Nanobody changes against an Actinomycetes helix-turn-helix protein

The target is a helix-turn-helix domain-containing protein from Actinomycetes.

Target sequence: MSAPGNGSGPSWRLYRIPEAMQLLSLSRTVIYEQIRAGRLRSVRQGRARLIPADAIADYVALLITESGHDDGRPA

Starting nanobody, numbered sequentially rather than by an antibody scheme: EVQLVESGGGLVQPGGSLTLSCAASGFTFSKNNMAWYRQAPGKKRELVAYINTDSLTLYMKSVKGRFTISRDNAKNSVYLQMNSLRAEDTAVYYCAAINIRTKRAYWGQGTLVTVSS

Folding the sequences together gives this model.
Amino acid sequence: MSAPGNGSGPSWRLYRIPEAMQLLSLSRTVIYEQIRAGRLRSVRQGRARLIPADAIADYVALLITESGHDDGRPA
Amino acid sequence: EVQLVESGGGLVQPGGSLTLSCAASGFTFSKNNMAWYRQAPGKKRELVAYINTDSLTLYMKSVKGRFTISRDNAKNSVYLQMNSLRAEDTAVYYCAAINIRTKRAYWGQGTLVTVSS
């Protein structure tokens, strides 16, 4: 992954869609829905769509914020 | 009631090691993805390590190779082994749980880690 990792932080690690599906425990359909909604960032490399590691981190943080049932505001 | 209780924080010298623990109760632990986040003074809370229900992991780049996240579903616990600690690792560390299917998520209260000579 030569181009996306040049000088960038967490985006140096890129995940294929099946890998992101496993990490997040989501179906392919849901992954693409979240990408279309702008909630899960992705990049294109040729025909491949890849998910940066920091996009996965931000998505998890977004879900935690949206839960609403745990108003565990930061200390 | 849902609780996540972190422990194991403290003062350590650079190059030292700590193990953080997070004991969970009040939800089905084995169905939740788990994570450690940290927040240094004046900075945003950031992901440190993540582990899904099948024990697949993801780490932030600055801690990969130094920190190891693990889980023990029988003990309803998640751990963070921190080795080769640096001053920049100083932060309050938070345990988090998320069930992506139900969109329920929880934070712990945090445990302070200070790395100072």

All structures and binding changes here are computed predictions, not bench measurements.

Mutant 1. For the I98V variant, we'd expect binding on par with the starting nanobody's. The pose shifts, but the shorter Val98 in CDR3 rests against target Ile64 as Ile98 does, so one methyl group seems dispensable. The starting sequence remains the working design.

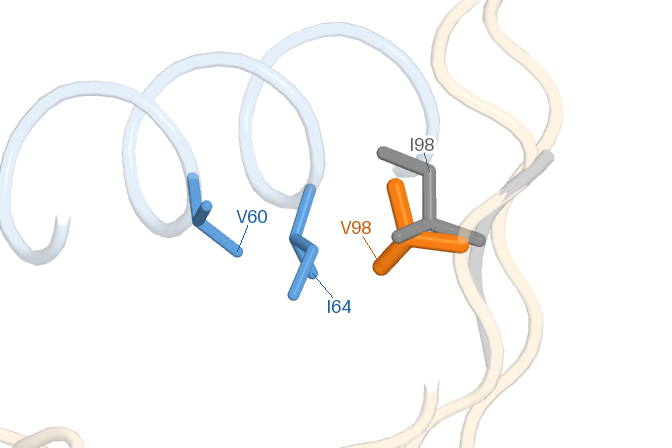
I98V near target Val60 and Ile64, with the old binder overlaid on the new pose, the old side chain gray, the new one orange and target residues blue. Here and below, any dashes link polar atoms that lie close in one sampled model; a bond that most other predictions lack is treated as absent in the text.

Mutant 2. The Y50H mutant is predicted to bind less avidly than the working design. Tyr50 in CDR2 hydrogen-bonds to the backbone of target Leu23 and lies against Leu23 and Val60. With histidine, the binder cannot be placed reliably. A smaller, more polar ring may cover this hydrophobic patch poorly.

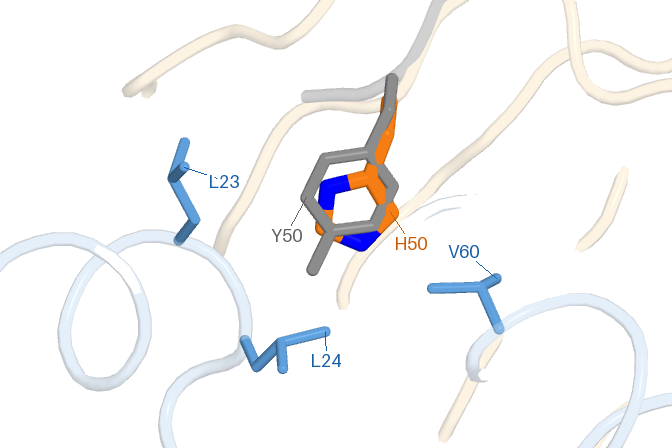
Y50H with target Leu23, Leu24 and Val60.

Mutant 3. K103R, applied to this nanobody, yields a tighter predicted binder. Lys103 in CDR3 only grazes target Ser67. In a shifted pose, Arg103 meets target Leu26 and Leu63, and its backbone hydrogen-bonds to Ser67. The benefit may come from arginine's longer reach, since the charge is unchanged. K103R joins the working design.

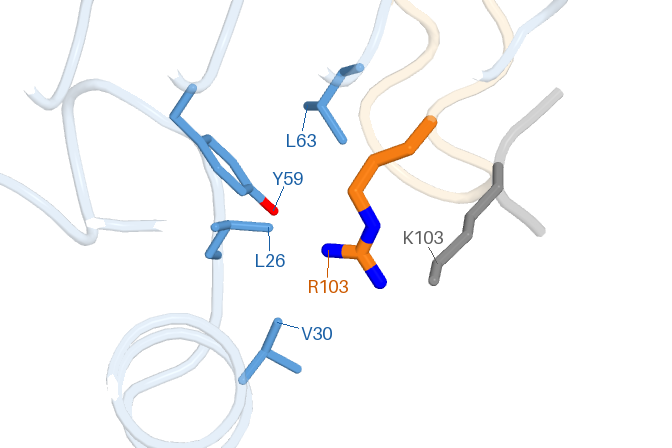
K103R with target Leu26, Val30, Tyr59 and Leu63.

Mutant 4. It seems from the prediction that the A105M variant binds far less strongly than the working design. Ala105 in CDR3 sits against target Ile64, with its backbone hydrogen-bonded to target Ser67. The mutant has no dependable pose, perhaps because methionine cannot fit where the chains approach so closely.

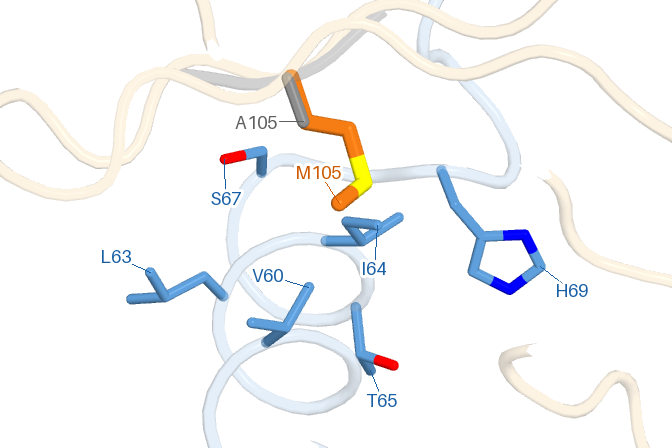
A105M overlaid on the earlier pose, with target residues including Ile64, Thr65 and Ser67.

Mutant 5. Next is I100L. Predicted call: reduces binding. As the pose shifts, this CDR3 residue moves from target Ser25 to Leu24 and Leu63. Binder Arg103 gains a salt bridge to target Glu66, and binder Trp107 a hydrogen bond to target Asp70. However, Arg103 leaves target Leu26 and nears the like-charged Arg39, while binder Asn33 loses its hydrogen bond to target Ser25. These costs apparently outweigh the gains.

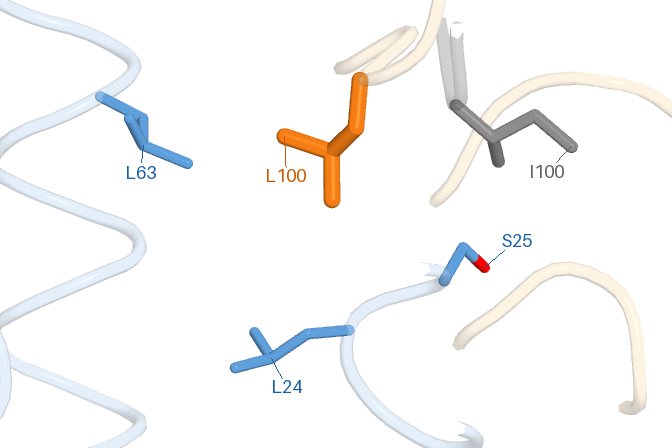
I100L with target Leu24, Ser25 and Leu63.

Mutant 6. When introduced into this binder, D54I+L58T+R103D+Y106L severely impairs predicted binding. Beforehand, binder Leu58 contacts target Leu23, Ile56 and Ala57, and binder Arg103 contacts target Leu26, Leu63 and Ser67. Binder Asp54 and Tyr106 make little or no contact. No reliable complex emerges. Lost hydrophobic surface at 58 or reversed charge at 103 could matter, but neither is isolated.

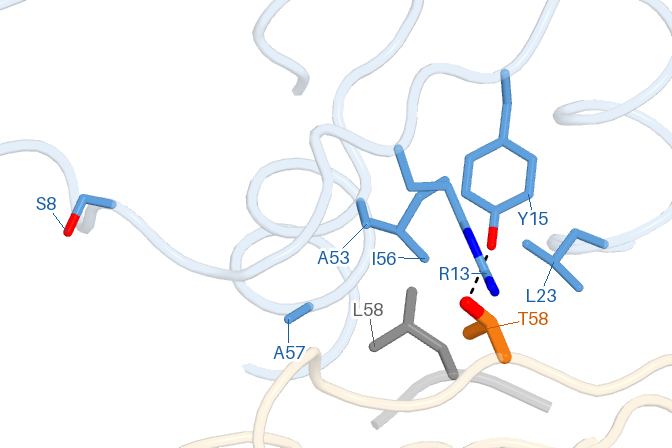
L58T with target residues including Tyr15, Leu23, Ile56 and Ala57.

Mutant 7. For the S55L+L56Y+T57Q+A105M variant, we'd expect much weaker binding than the working design's. In the unchanged CDR2, Ser55 has no stable partner, Leu56 leans on target Gln22 and Thr57 brushes target Leu23. The mutant's placement is uncertain. A105M is very damaging alone, so little can be concluded about the other three changes.

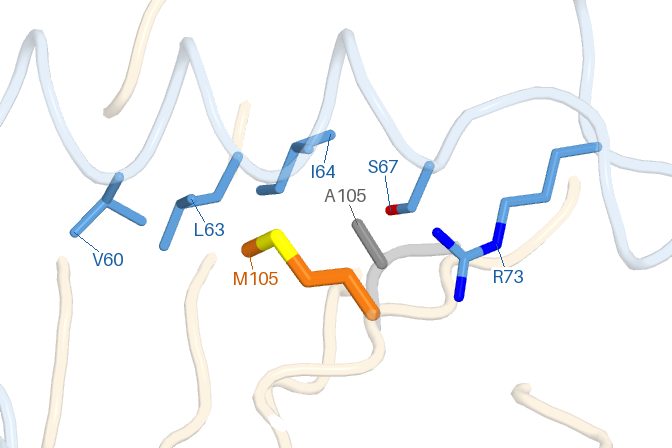
A105M with target Val60, Leu63, Ile64, Ser67 and Arg73.

Mutant 8. The N33Y mutant should, by prediction, bind far less avidly than the working design. Asn33 in CDR1 hydrogen-bonds to target Ser25, and with tyrosine no convincing pose is found. The ring may be too bulky for a spot beside the target that accommodates a short polar group.

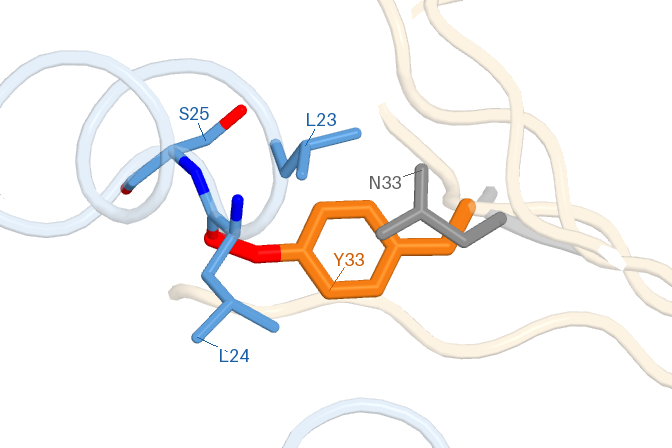
N33Y with target Leu23, Leu24 and Ser25.

Mutant 9. T57Q, applied to the working design, yields a looser predicted binder. Thr57 skims target Leu23, and Gln57 stays just as marginal beside target Tyr15 and Leu23. Elsewhere, binder Tyr37 loses its hydrogen bond to the backbone of target Ala61, and binder Arg103 leaves target Leu26. The local contacts do not explain these losses.

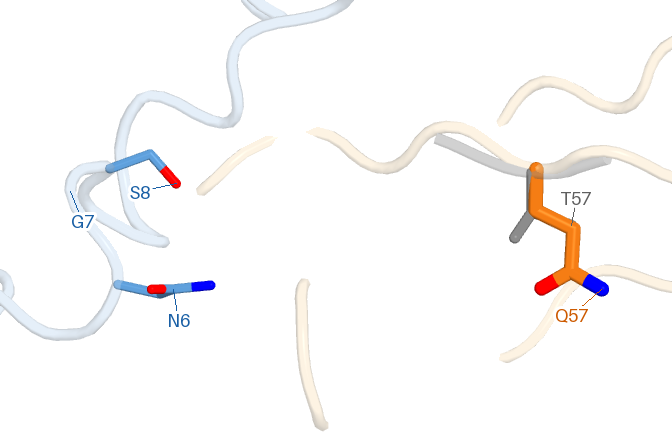
T57Q with target Asn6, Gly7 and Ser8.

Mutant 10. It seems that the Y50I+N52W+A105T+Y106M variant, as modelled, binds much less strongly than the working design. Three interface residues change together: Tyr50, Ala105 and Asn52, which hydrogen-bonds to the backbone of target Gln22 and Leu23. Binder Tyr106 has no lasting contact. With no trustworthy pose, lost hydrogen bonds and crowding are both plausible causes.

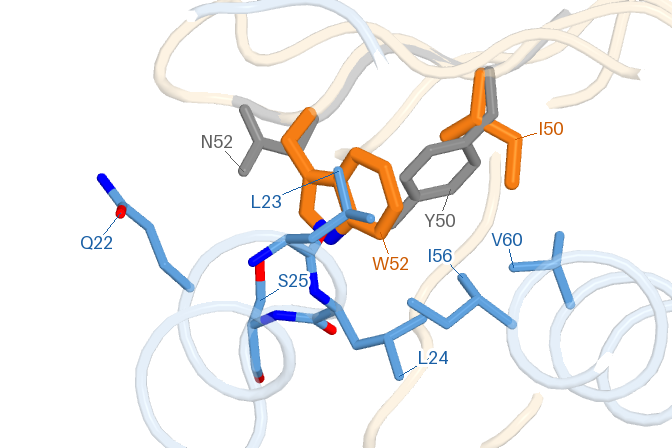
N52W and Y50I overlaid on the earlier pose, with target Gln22 through Ser25, Ile56 and Val60.

Mutant 11. Today's change is A105V. Predicted call: reduces binding. The pose shifts, and Val105 only brushes target Ile64 and Ser67, without alanine's backbone hydrogen bond. Binder Tyr37 and Asn33 lose their hydrogen bonds to target Ala61 and Ser25, respectively, although binder Arg103 gains a salt bridge to target Glu66. Even a small branched side chain appears to displace this segment.

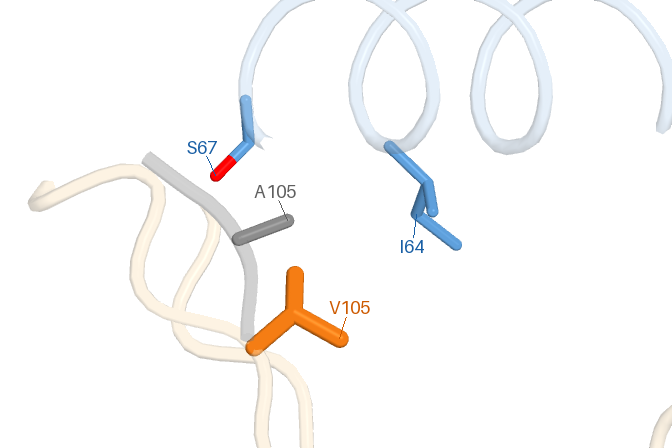
A105V with target Ile64 and Ser67.

Mutant 12. When introduced into this binder, A105G improves predicted binding. Gly105 gives up contact with target Ile64 but keeps the backbone hydrogen bond to Ser67. In the shifted pose, binder Ile100 reaches target Leu26. The binder also loses Asn33's bond to target Ser25, Asn52's packing against target Leu23 and Leu58's against target Ala57. The contacts alone do not explain the gain, though glycine may let the backbone settle more comfortably. A105G is carried forward with K103R.

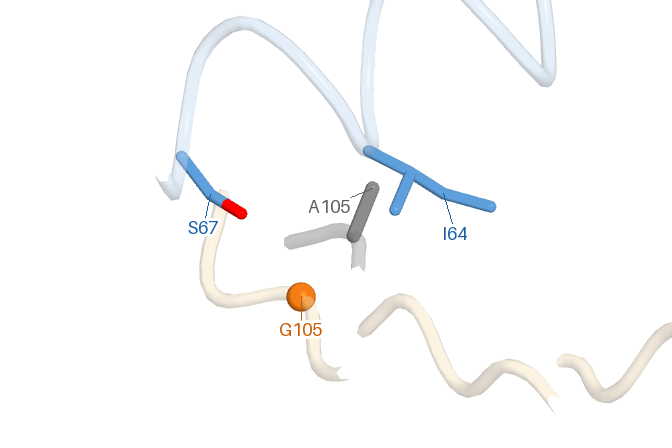
A105G with target Ile64 and Ser67.

Mutant 13. For the N33Q+T57V+R104Y+G105L variant, we'd expect far weaker binding than the working design's. Binder Asn33, Thr57 and Arg104 make only glancing contacts, whereas Gly105 bonds to target Ser67. The mutant cannot be placed with confidence. Leucine at 105 is a suspect, given the valine and methionine results, but is not tested alone.

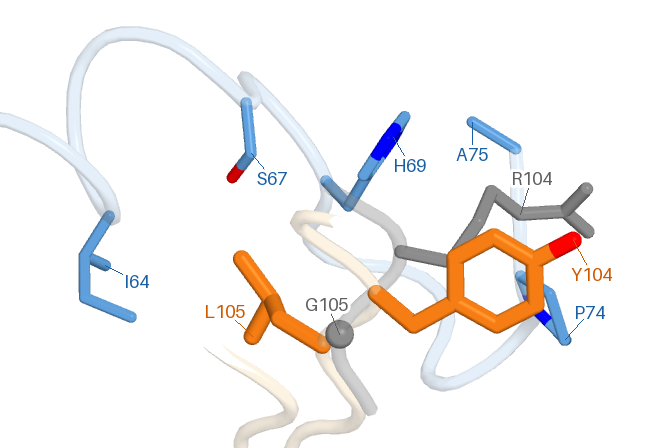
G105L and R104Y with target Ile64, Ser67, His69, Pro74 and Ala75.

Mutant 14. The N52Y mutant is expected to bind much less avidly than the working design. Asn52's compact amide hydrogen-bonds to the backbone of target Gln22 and Leu23. Tyrosine leaves the pose unresolved, probably because its long ring cannot reproduce that close geometry.

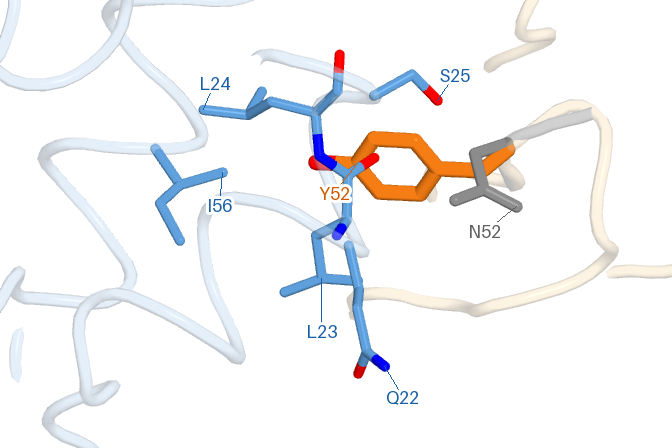
N52Y overlaid on the earlier pose, with target Gln22 through Ser25 and Ile56.

Mutant 15. N33R+T57F+I100Y+G105V, applied to the working design, yields a far looser predicted binder. Before the changes, binder Ile100 nestles against target Leu26 and Leu63, Gly105 bonds to target Ser67, and binder Asn33 and Thr57 are peripheral. All four residues grow, and no credible pose results. Crowding is plausible, but its source is unclear.

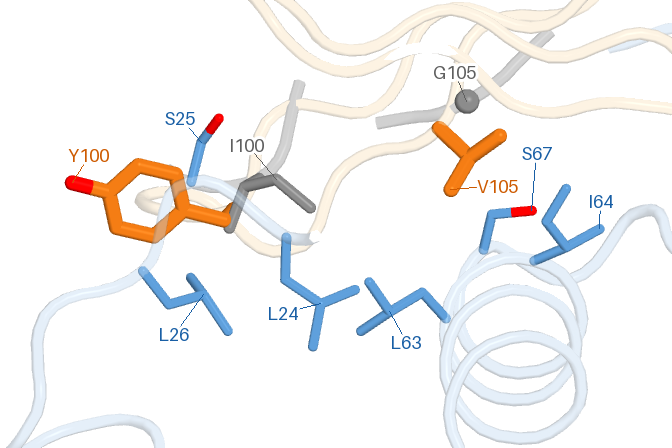
I100Y and G105V with target Leu24 through Leu26, Leu63, Ile64 and Ser67.

Mutant 16. It seems from the modelling that the I98F variant binds less strongly than the working design. Ile98 touches target Leu63 and Ile64, while Phe98 keeps Ile64 and trades Leu63 for Val60. Since valine is tolerated in the starting sequence, this helical surface may suit branched aliphatic groups better than a ring.

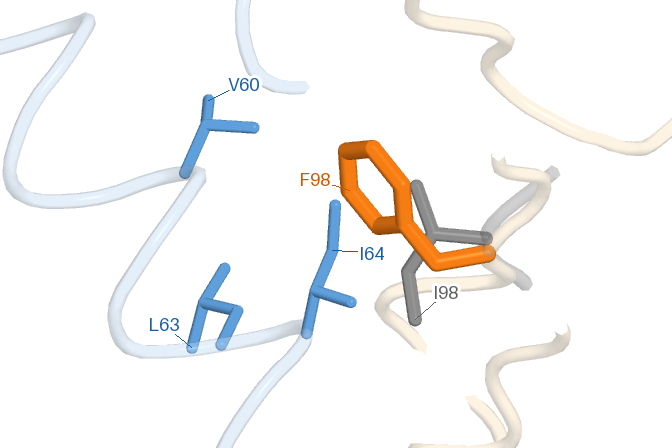
I98F with target Val60, Leu63 and Ile64.

Mutant 17. Next is N33D+S55G+I100L+R101A. Predicted call: greatly enhances binding. Residue 100 moves from target Leu26 and Leu63 to Leu24. Binder Asp33 stays peripheral, and positions 55 and 101 have no consistent contact before or after. Binder Leu56, Ile98 and Trp107 gain packing against target Leu23, Val60 and Ala61, respectively, while binder Tyr50 loses its hydrogen bond to the Leu23 backbone. Broader hydrophobic contact may explain the gain. No single change can be credited, and I100L alone fares worse in an earlier background. All four enter the working design.

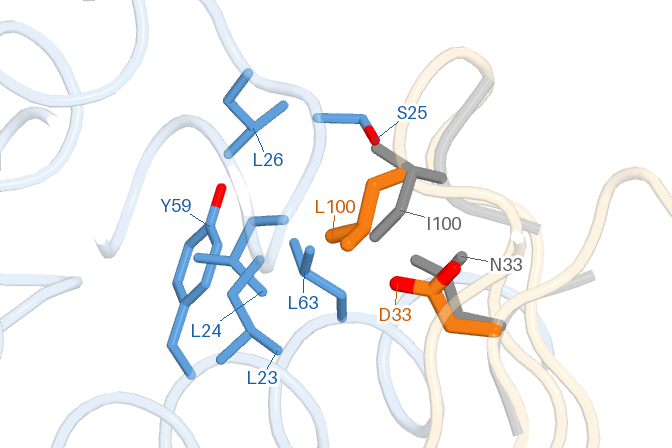
I100L and N33D with target Leu23 through Leu26, Tyr59 and Leu63.

Mutant 18. When introduced into this binder, N52A sharply impairs predicted binding. Alanine loses the hydrogen bonds to the backbone of target Gln22 and Leu23, and binder Leu56 slips off Gln22. Binder Arg103 moves away from target Arg39, evidently without compensating. With both alanine and tyrosine faring badly, the amide itself appears important.

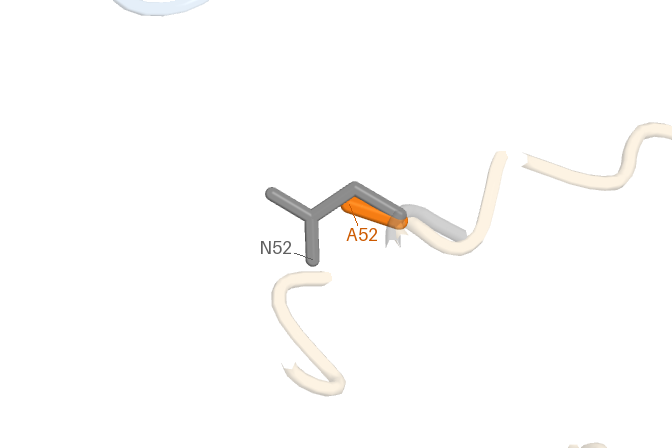
N52A, with the old binder overlaid on the new pose.

Mutant 19. For the L58I variant, we'd expect much weaker binding than the working design's. Leu58 fits among target Tyr15, Leu23, Ala53 and Ile56, whereas Ile58 merely grazes Tyr15. Binder Tyr50 loses its packing against target Leu23, and binder Asn52 its bonds to the target backbone. Moving the side chain's branch point seems to unseat much of CDR2.

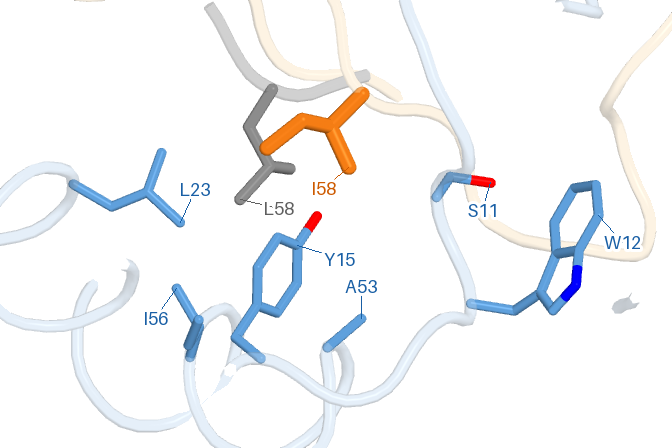
L58I with target Ser11, Trp12, Tyr15, Leu23, Ala53 and Ile56.

The best design overall is mutant 17, which carries N33D+S55G+I100L+R101A+K103R+A105G. Its interface is confidently modelled, and it is predicted to bind far better than the start.

Final sequence: EVQLVESGGGLVQPGGSLTLSCAASGFTFSKNDMAWYRQAPGKKRELVAYINTDGLTLYMKSVKGRFTISRDNAKNSVYLQMNSLRAEDTAVYYCAAINLATRRGYWGQGTLVTVSS

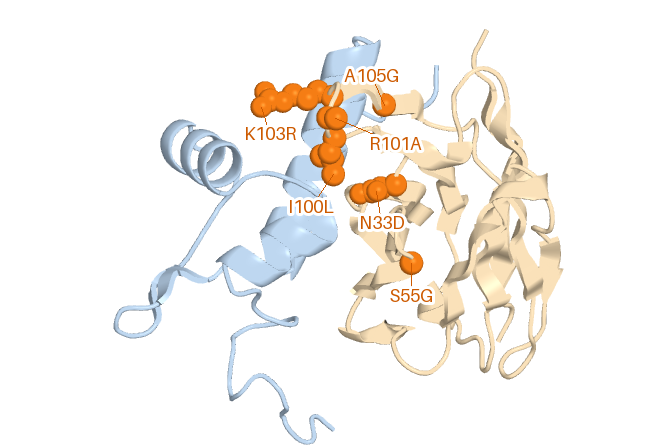
The final complex, with the target pale blue, the binder pale orange and side chains that differ from the start as orange spheres.

The predictions favor a binder that covers two neighboring, largely hydrophobic surfaces. Around target Leu23, CDR2 does best with asparagine at 52 to bond to the backbone, leucine at 58 for its shape and tyrosine at 50, supported by Leu56. Along the target helix from Ala57 to Ser67, the preferences are a modest aliphatic residue at binder position 98 and glycine at 105. Framework Tyr37, Leu47 and Trp107 line the same helix, and framework Met60 meets target Trp12.

Arginine is favored over lysine at 103, although its early packing is absent from the final model, where it lies near the like-charged target Arg39. Binder Asp33, Gly55, Leu100 and Ala101 are supported only as a set. The predictions argue against anything larger than alanine at 105, aromatic rings at 33, 52 or 98, histidine at 50, alanine at 52, glutamine at 57 and even the conservative swap to isoleucine at 58.